The target is a TfoX N-terminal domain-containing protein from the Patescibacteria group.

Target sequence: MKTTPFLEYIVYDIFGEGEPITFRAMMGAHILYYEGKAFAILEDDELYFKGSKELADWYLSRGSKMFGYKKEGKDAHLYYFLVPSEIYEDRNSREEWLDVALSVAKLPGSRH

Starting nanobody (VHH) sequence: EVQLVESGGGLVQAGGSLRLSCVASGINANGNPMAWYRQPPGNERDWVATIVRTLLFYADSVKGRFTVSRDNAKNTLYLQMNSLEPEDTATYYCWDIKTNIWGQGTLVTVSS

In silico complex, binder last:
């Protein structure tokens, strides 16, 4: 499995080995899974948590942005949202943001 | 044995109110992210509301009519449903997102 220093920092230092987190490399990014459900994307040393159309205003009101990419030459977005810097320093904030992401990722029928 | 048990469902006239309860046993569900879902007859489960710590999120169809709350001393999650409409007829389930445990549901029938 190809890794990066940032991926290892996120998985092993920020969340820790006690969390049921796995990952896959995908075209310059990594997809993170919690108990087999996709909940985050890492790209270019940025971490994005899974959200939804319904949760977009909550994330955006906190200064977040949606994950963007090019699809067939056009801008496209996924409902994944940039985490705030406080999750790296404050365990309570980190747990809150993770819980919001998991509330979406664990839905029955949730896709990767 | 770990269980979530919903109660408070029943038959109610349109415009009426019901309060649903979800009692957790065999686990301490305090502080866990939890949600209410509903399954209308012959349809898939639909999201209703989610509580993550102090954060409350509601589906657009229920905003202003439904309120989620919890009583940590009773290990209980509540859903107060006001101004009920026939379209609210469904089996209502609570979900402990952290442990991925669902209740067995309580039926709410709203008659015209």
């Amino acid at each position: 499995m190809k890794t990066t220093p940032f991926l290892e920092y996120i998985v092993y230092d920020i969340f820790g080995e006690g969390e049921p987190i796995t990952f896959r490399a995908m075209m310059g990014a990594h997809i993170l899974y919690y108990e087999g459900k996709a909940f985050a994307i890492l790209e270019d040393d940025e971490l994005y948590f899974k959200g939804s159309k319904e949760l977009a205003d909550w994330y955006l009101s906190r200064g977040s942005k949606m994950f963007g990419y090019k699809k067939e030459g056009k801008d496209a977005h996924l409902y994944y949202f940039l985490v705030p810097s406080e999750i790296y320093e404050d365990r309570n904030s980190r747990e809150e943001w993770l819980d919001v992401a998991l509330s979406v990722a664990k839905l029955p029928g949730s896709r990767h | 044995e770990v269980q979530l048990v919903e109660s408070g469902g029943g038959l109610v006239q349109a415009g009426g109110s019901l309060r649903l309860s979800c009692v957790a046993s065999g686990i301490n569900a305090n502080g866990n992210p939890m949600a209410w879902y509903r399954q209308p007859p012959g349809n898939e489960r639909d999201w209703v509301a989610t509580i993550v710590r102090t954060l409350l999120f509601y589906a657009d169809s229920v905003k202003g009519r439904f309120t989620v709350s919890r009583d940590n001393a009773k290990n209980t999650l509540y859903l107060q449903m006001n101004s009920l409409e026939p379209e609210d007829t469904a089996t209502y389930y609570c979900w402990d997102i952290k442990t991925n445990i669902w209740g067995q549901g309580t039926l709410v029938t709203v008659s015209s």

All structures and effects on binding described here are computational predictions, not laboratory measurements.

## Trial 1: P33N+R53Y+F57R

With P33N+R53Y+F57R, predicted affinity is about the same as for the starting design, which remains the baseline. The binder adopts a different pose. Its Pro33 lay against target Asp99, whereas Asn33 hydrogen-bonds to target Ser103. Binder Tyr53 trades the arginine's salt bridges with target Glu95 and Asp99 for a hydrogen bond to Glu96 and packing against Trp58 and Val100. Binder Arg57 leaves target Leu55 and Trp58 to pair with Glu54 and touch Leu107. The gains and losses may roughly cancel.

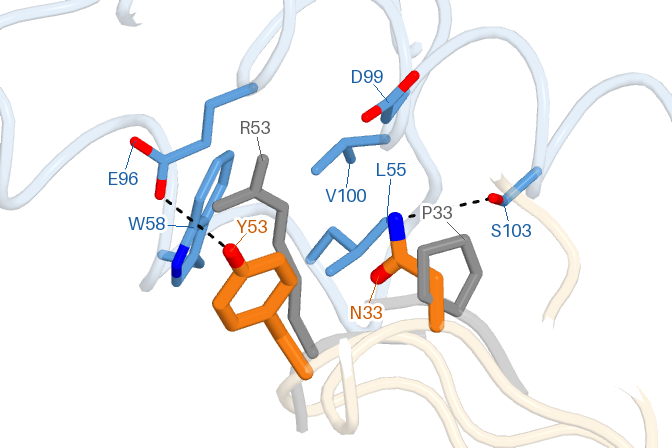
R53Y and P33N near target Trp58, Glu96, Asp99 and Ser103, with the old binder laid onto the new pose, old side chains gray, new ones orange and target residues blue. Dashes in these pictures mark polar contacts in a single prediction; the text follows the consensus of the predictions, so the two can differ.

## Trial 2: L55F

L55F decreases predicted affinity and is dropped. Binder Leu55, in CDR2, rests against target Trp58 and Glu96, but the phenylalanine variant cannot be placed reliably. An aromatic ring might seem a natural partner for tryptophan, yet it may be too wide or rigid for this spot.

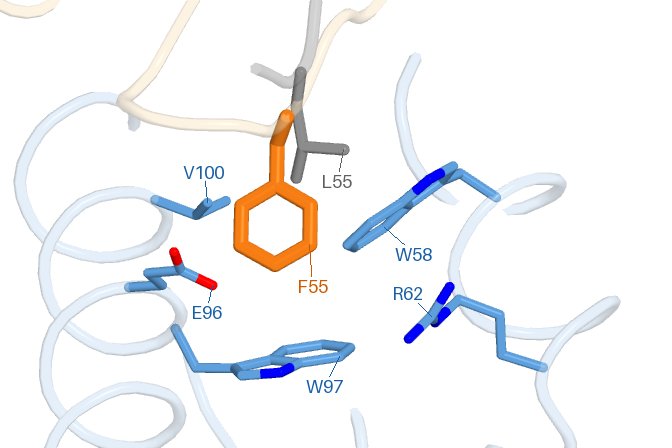
L55F beside target Trp58, Arg62 and Glu96.

## Trial 3: T50N

The modelled interface deteriorates with T50N, so threonine stays. Binder Thr50, in CDR2, only grazes target Ser103, and asparagine gives no dependable pose. So faint a contact explains little, though the longer amide may fit less well than a compact hydroxyl side chain.

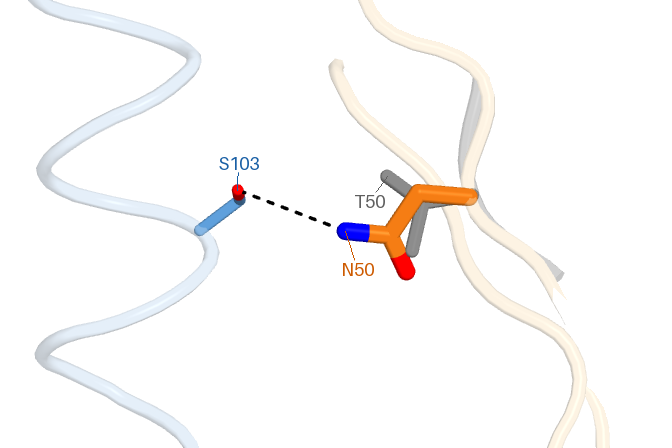
T50N next to target Ser103.

## Trial 4: R53K+L55E

R53K+L55E increases predicted affinity and becomes the baseline. Binder Lys53 keeps contact with target Glu96 but gives up the arginine's salt bridges to Glu95 and Asp99. Binder Glu55 exchanges the leucine's packing for a salt bridge with target Arg62, although it sits near the like-charged Glu96.

The pose also shifts. In the binder's framework, Tyr37 gains a hydrogen bond to the backbone of target Ser103, and Trp47 meets target Leu55 and Val104. Binder Trp95 loses target Lys106 and Leu107, and binder Trp102 loses target Pro108. The benefit may come from this reseating, and neither change can be credited alone.

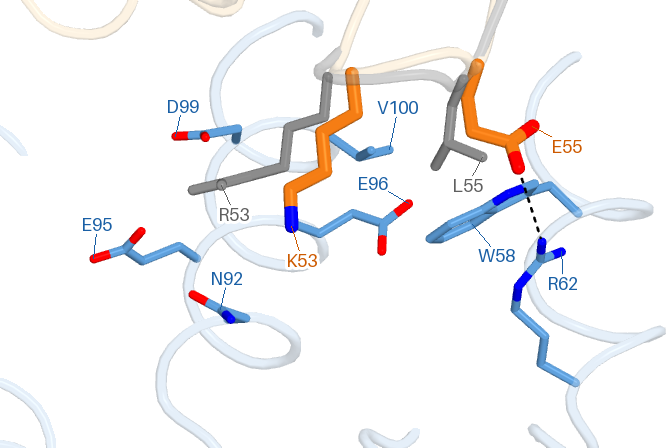
R53K and L55E among target Trp58, Arg62, Glu95, Glu96 and Asp99.

## Trial 5: K53R

Predicted affinity decreases sharply with the reversion K53R, which is discarded. Binder Lys53 lies against target Glu96, while arginine leaves the complex without a convincing pose. The charge is the same, so size or shape is the likelier cause. Arginine served in the starting design, but may not suit the arrangement adopted with binder Glu55.

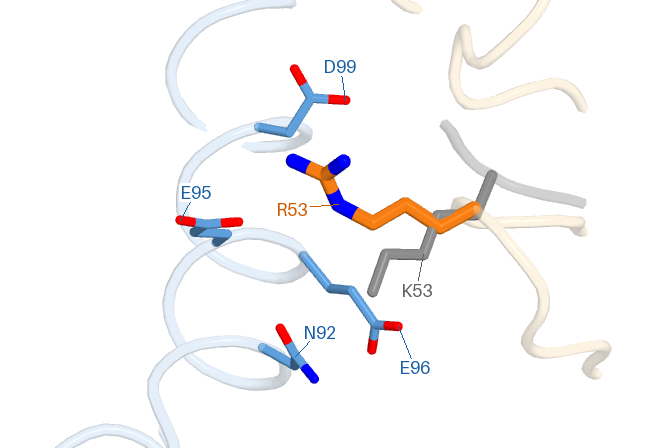
K53R near target Glu95, Glu96 and Asp99.

## Trial 6: F57V

With F57V, the modelled interface deteriorates severely, and the baseline stands. Binder Phe57, in CDR2, covers a hydrophobic patch formed by target Leu55, Trp58 and Val100. The valine variant has no reliable placement. Although also nonpolar, valine is probably too short to span these residues.

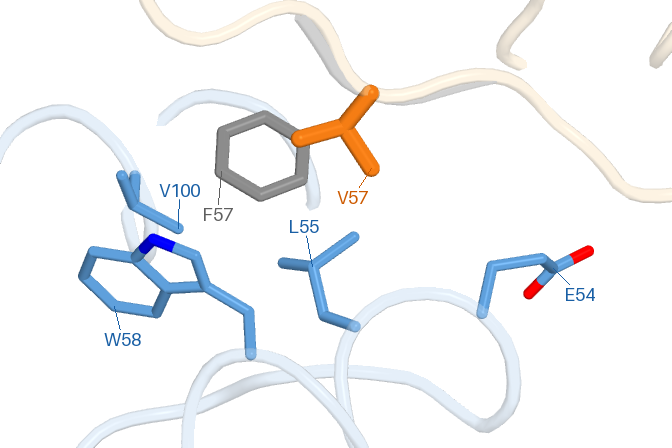
F57V laid onto the earlier pose, with target Leu55, Trp58 and Val100.

## Trial 7: P33I

P33I brings a large decrease in predicted affinity and is not kept. Binder Pro33, in CDR1, sits against target Asp99, and with isoleucine the binding mode becomes uncertain. A bulky, branched hydrocarbon may crowd the carboxylate while offering it no hydrogen bond.

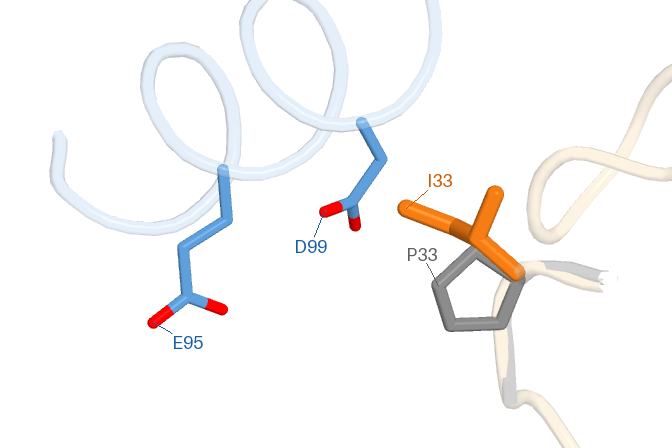
P33I laid onto the earlier pose, beside target Glu95 and Asp99.

## Trial 8: G31L+F57Y

The modelled interface deteriorates under G31L+F57Y, and neither change is retained. Binder position 31, in CDR1, has no consistent target contact as glycine or leucine. In a different pose, binder Tyr57 still touches target Trp58 but leaves Leu55 and Val100, hydrogen-bonding instead to Arg62 and Glu96. The hydroxyl may draw the ring away from the hydrophobic patch, though losing a flexible glycine could also matter.

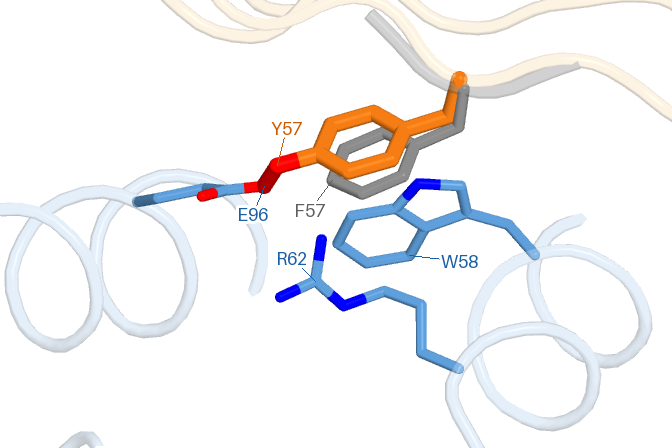
F57Y with target Trp58, Arg62 and Glu96, the old binder laid onto the new pose.

## Trial 9: V52I

V52I decreases predicted affinity steeply, so valine remains. Binder Val52, in CDR2, nestles against Glu96, Asp99 and Val100 on a target helix. Isoleucine adds only a methylene group, yet no trustworthy pose emerges, which suggests that valine already fills the available space.

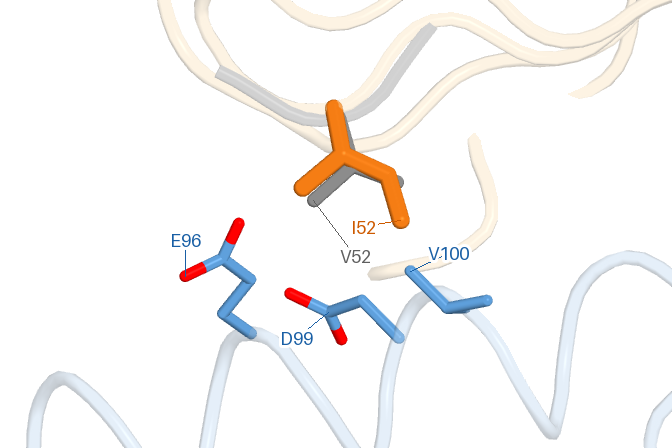
V52I laid onto the earlier pose, against target Glu96, Asp99 and Val100.

## Trial 10: P33N

On its own, P33N improves the modelled interface and is carried forward. Binder Asn33 preserves the proline's contact with target Asp99 and adds a hydrogen bond to it, while binder Ile97 also comes to rest against that aspartate. A small amide can donate a hydrogen bond to a carboxylate, which plausibly sets it apart from proline and isoleucine. In trial 1, the accompanying changes and different pose may have hidden this benefit.

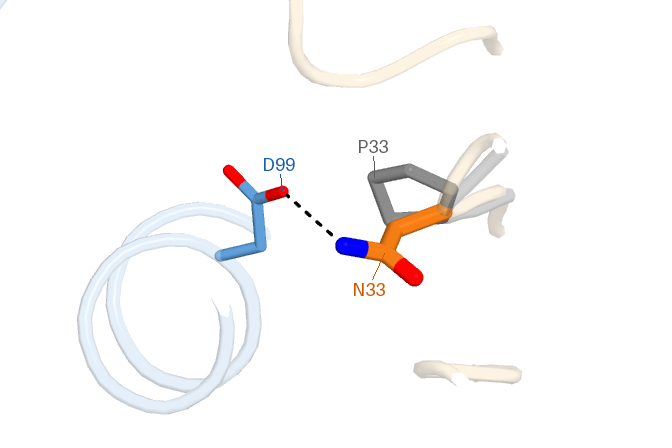
P33N beside target Asp99.

## Trial 11: V52P+E55R

Predicted affinity decreases with V52P+E55R, and the pair is set aside. The binder docks differently, with its Pro52 touching target Trp58 and Glu96 but lacking the valine's contacts with Asp99 and Val100. Binder Glu55 paired with target Arg62, whereas Arg55 brings a like charge near it, while forming a salt bridge with target Glu86 and a hydrogen bond to Ser93. These new links apparently do not make up for the repulsion, the lost packing, or both.

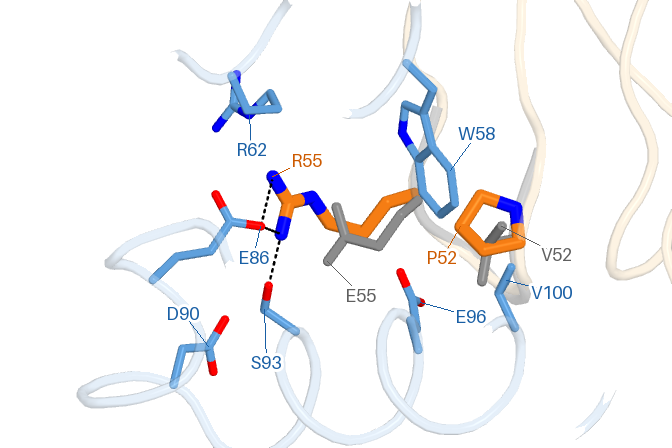
E55R and V52P with target Trp58, Arg62, Glu86, Ser93 and Glu96, the old binder laid onto the new pose.

## Trial 12: I97M

After I97M, the modelled interface deteriorates greatly, so isoleucine is kept. Binder Ile97, in CDR3, lies across target Asp99, Leu102 and Ser103. With methionine, the binder has no well-defined position. The compact, branched side chain probably matches this helical surface better than a longer, more flexible one.

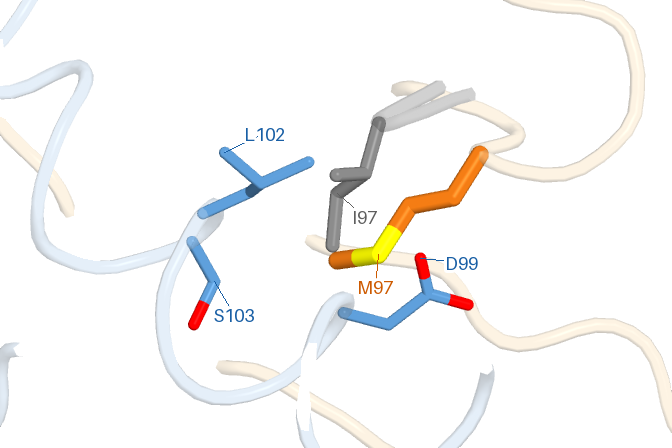
I97M facing target Asp99, Leu102 and Ser103.

## Trial 13: T50V+Y58T+A59G

T50V+Y58T+A59G sharply decreases predicted affinity, leaving the baseline as it is. Binder Thr50 now hydrogen-bonds to target Ser103, while binder Tyr58 and Ala59 only brush target Glu54. The variant yields no credible pose. Valine resembles threonine in shape but lacks its hydroxyl, so the lost hydrogen bond is one possible cause. The other two changes could equally disturb the conformation of CDR2.

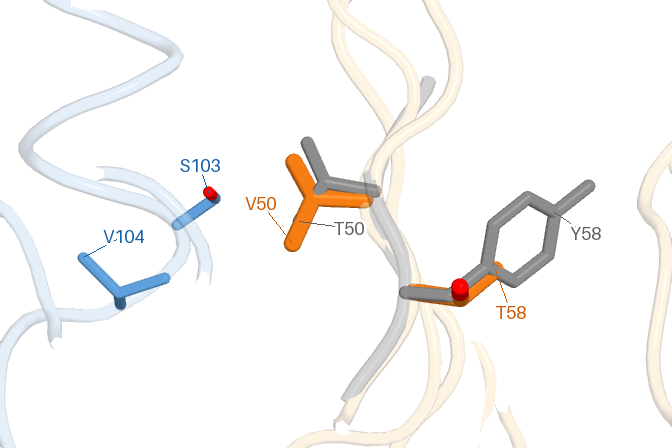
T50V and Y58T laid onto the earlier pose, with target Ser103 and Val104.

## Trial 14: K98R

Predicted affinity increases with K98R, which joins the baseline. Binder Lys98, in CDR3, makes no lasting contact with the target, whereas Arg98 forms salt bridges with target Glu19 and Asp99. The charge is unchanged, so the gain likely reflects arginine's longer reach and its broad guanidinium group, which can engage both carboxylates.

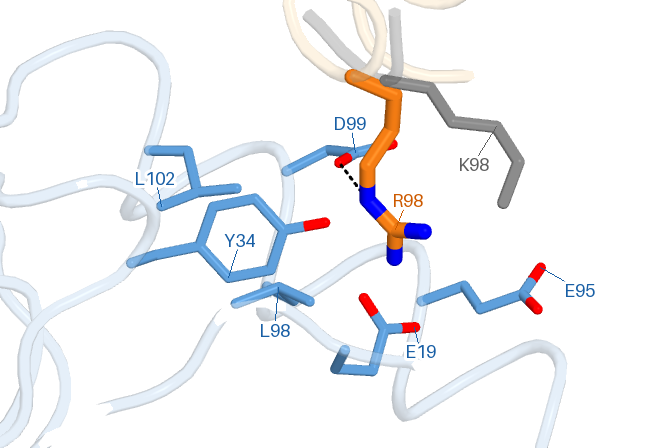
K98R near target Glu19, Glu95 and Asp99.

## Trial 15: K53I+F57V+R98Q

The modelled interface deteriorates severely with K53I+F57V+R98Q, and all three are dropped. In the baseline, binder Lys53 touches target Glu96, binder Phe57 covers the hydrophobic patch, and binder Arg98 pairs with target Glu19 and Asp99. The variant cannot be docked with confidence. F57V was already very damaging alone and may be enough to explain this, so the cost of removing the two positive charges is unknown.

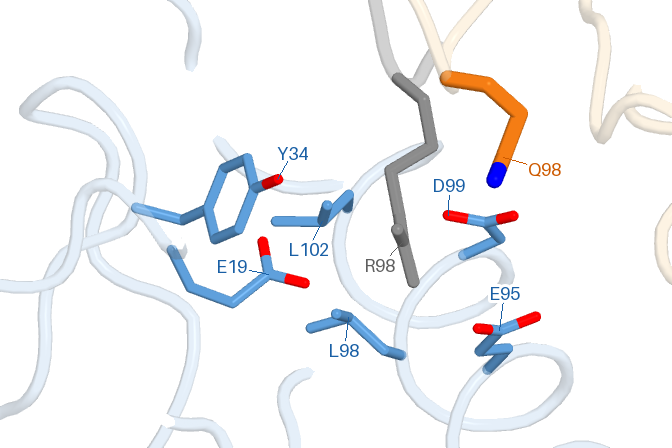
R98Q laid onto the earlier pose, near target Glu19, Glu95 and Asp99.

## Trial 16: K53S+E55L+A59I

With K53S+E55L+A59I, the modelled interface improves, giving a new baseline. Binder Ser53 hydrogen-bonds to target Glu96, which the lysine only leaned against. Binder Glu55, by now hydrogen-bonded to target Trp58 and close to the like-charged Glu96, returns to a leucine that rests against the tryptophan. Binder Ile59, like the alanine before it, scarcely reaches target Glu54.

Elsewhere, binder Trp95 gains contact with target Lys37, and binder Arg98 hydrogen-bonds to the backbone of target Glu95. Giving target Glu96 a hydrogen-bond donor while removing a neighbouring negative charge is a plausible explanation, but the changes are not separated.

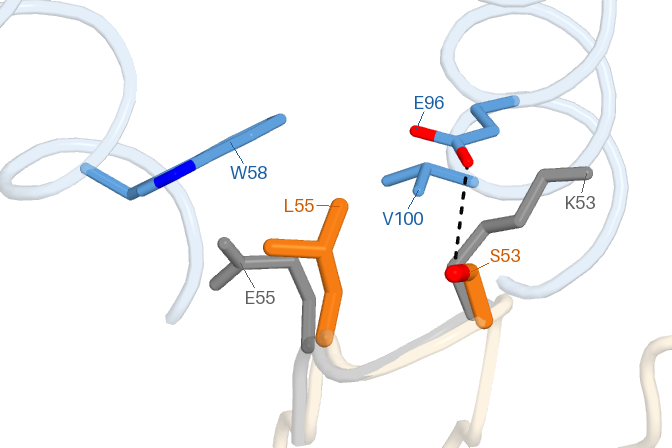
E55L and K53S beside target Trp58, Glu96 and Val100.

## Trial 17: A35G+S53I+F57K

A35G+S53I+F57K causes a large decrease in predicted affinity and is not adopted. The pose changes, and binder Gly35 loses the alanine's faint contact with target Ser103. Binder Ile53 gives up the hydrogen bond to target Glu96 and occupies the patch of Leu55, Trp58 and Val100. Binder Lys57 leaves that patch for a salt bridge with target Glu54. Isoleucine may be a poor substitute for the aromatic ring there, although no single change can be blamed.

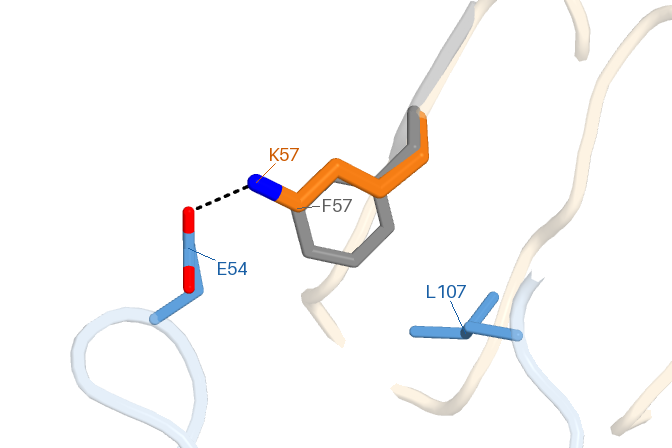
F57K with target Glu54 and Leu107, the old binder laid onto the new pose.

## Final design

The best design is the one from trial 16, with a modelled interface that is confidently placed and greatly improved over the start. Its net changes are P33N+R53S+A59I+K98R.

Final sequence: EVQLVESGGGLVQAGGSLRLSCVASGINANGNNMAWYRQPPGNERDWVATIVSTLLFYIDSVKGRFTVSRDNAKNTLYLQMNSLEPEDTATYYCWDIRTNIWGQGTLVTVSS

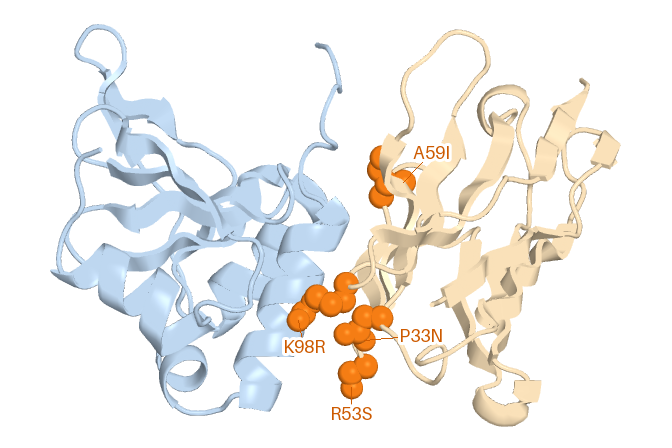
The whole final complex, with the target pale blue, the binder pale orange and side chains that differ from the start as orange spheres.

## What the target wants from a binder

The predictions favor nonpolar cover for target Leu55, Trp58 and Val100. Phenylalanine at binder position 57 spans this patch, flanked by binder Leu55 and Trp47. Along the target helix from Glu96 to Ser103, they favor compact, branched side chains: valine at binder position 52 and isoleucine at 97.

The target's acidic residues are best served in these models by well-placed hydrogen-bond donors. Binder Asn33 and Arg98 both engage target Asp99, and each is supported by a single change. Binder Ser53 suits target Glu96, though its benefit is seen only in combination, and binder Ile59 has no demonstrated role. Target Ser103 is held by binder Thr50, Tyr37 and Trp95, while target Leu107 meets the binder's framework.

On the binder, the predictions argue against valine at 57, isoleucine at 33 or 52, methionine at 97, asparagine at 50, phenylalanine at 55, and arginine at 53 alongside Glu55. Combinations that put a polar or charged group at 57 alter the pose without improving predicted affinity. New salt bridges appear most useful when they leave the hydrophobic patch and the helix closely covered.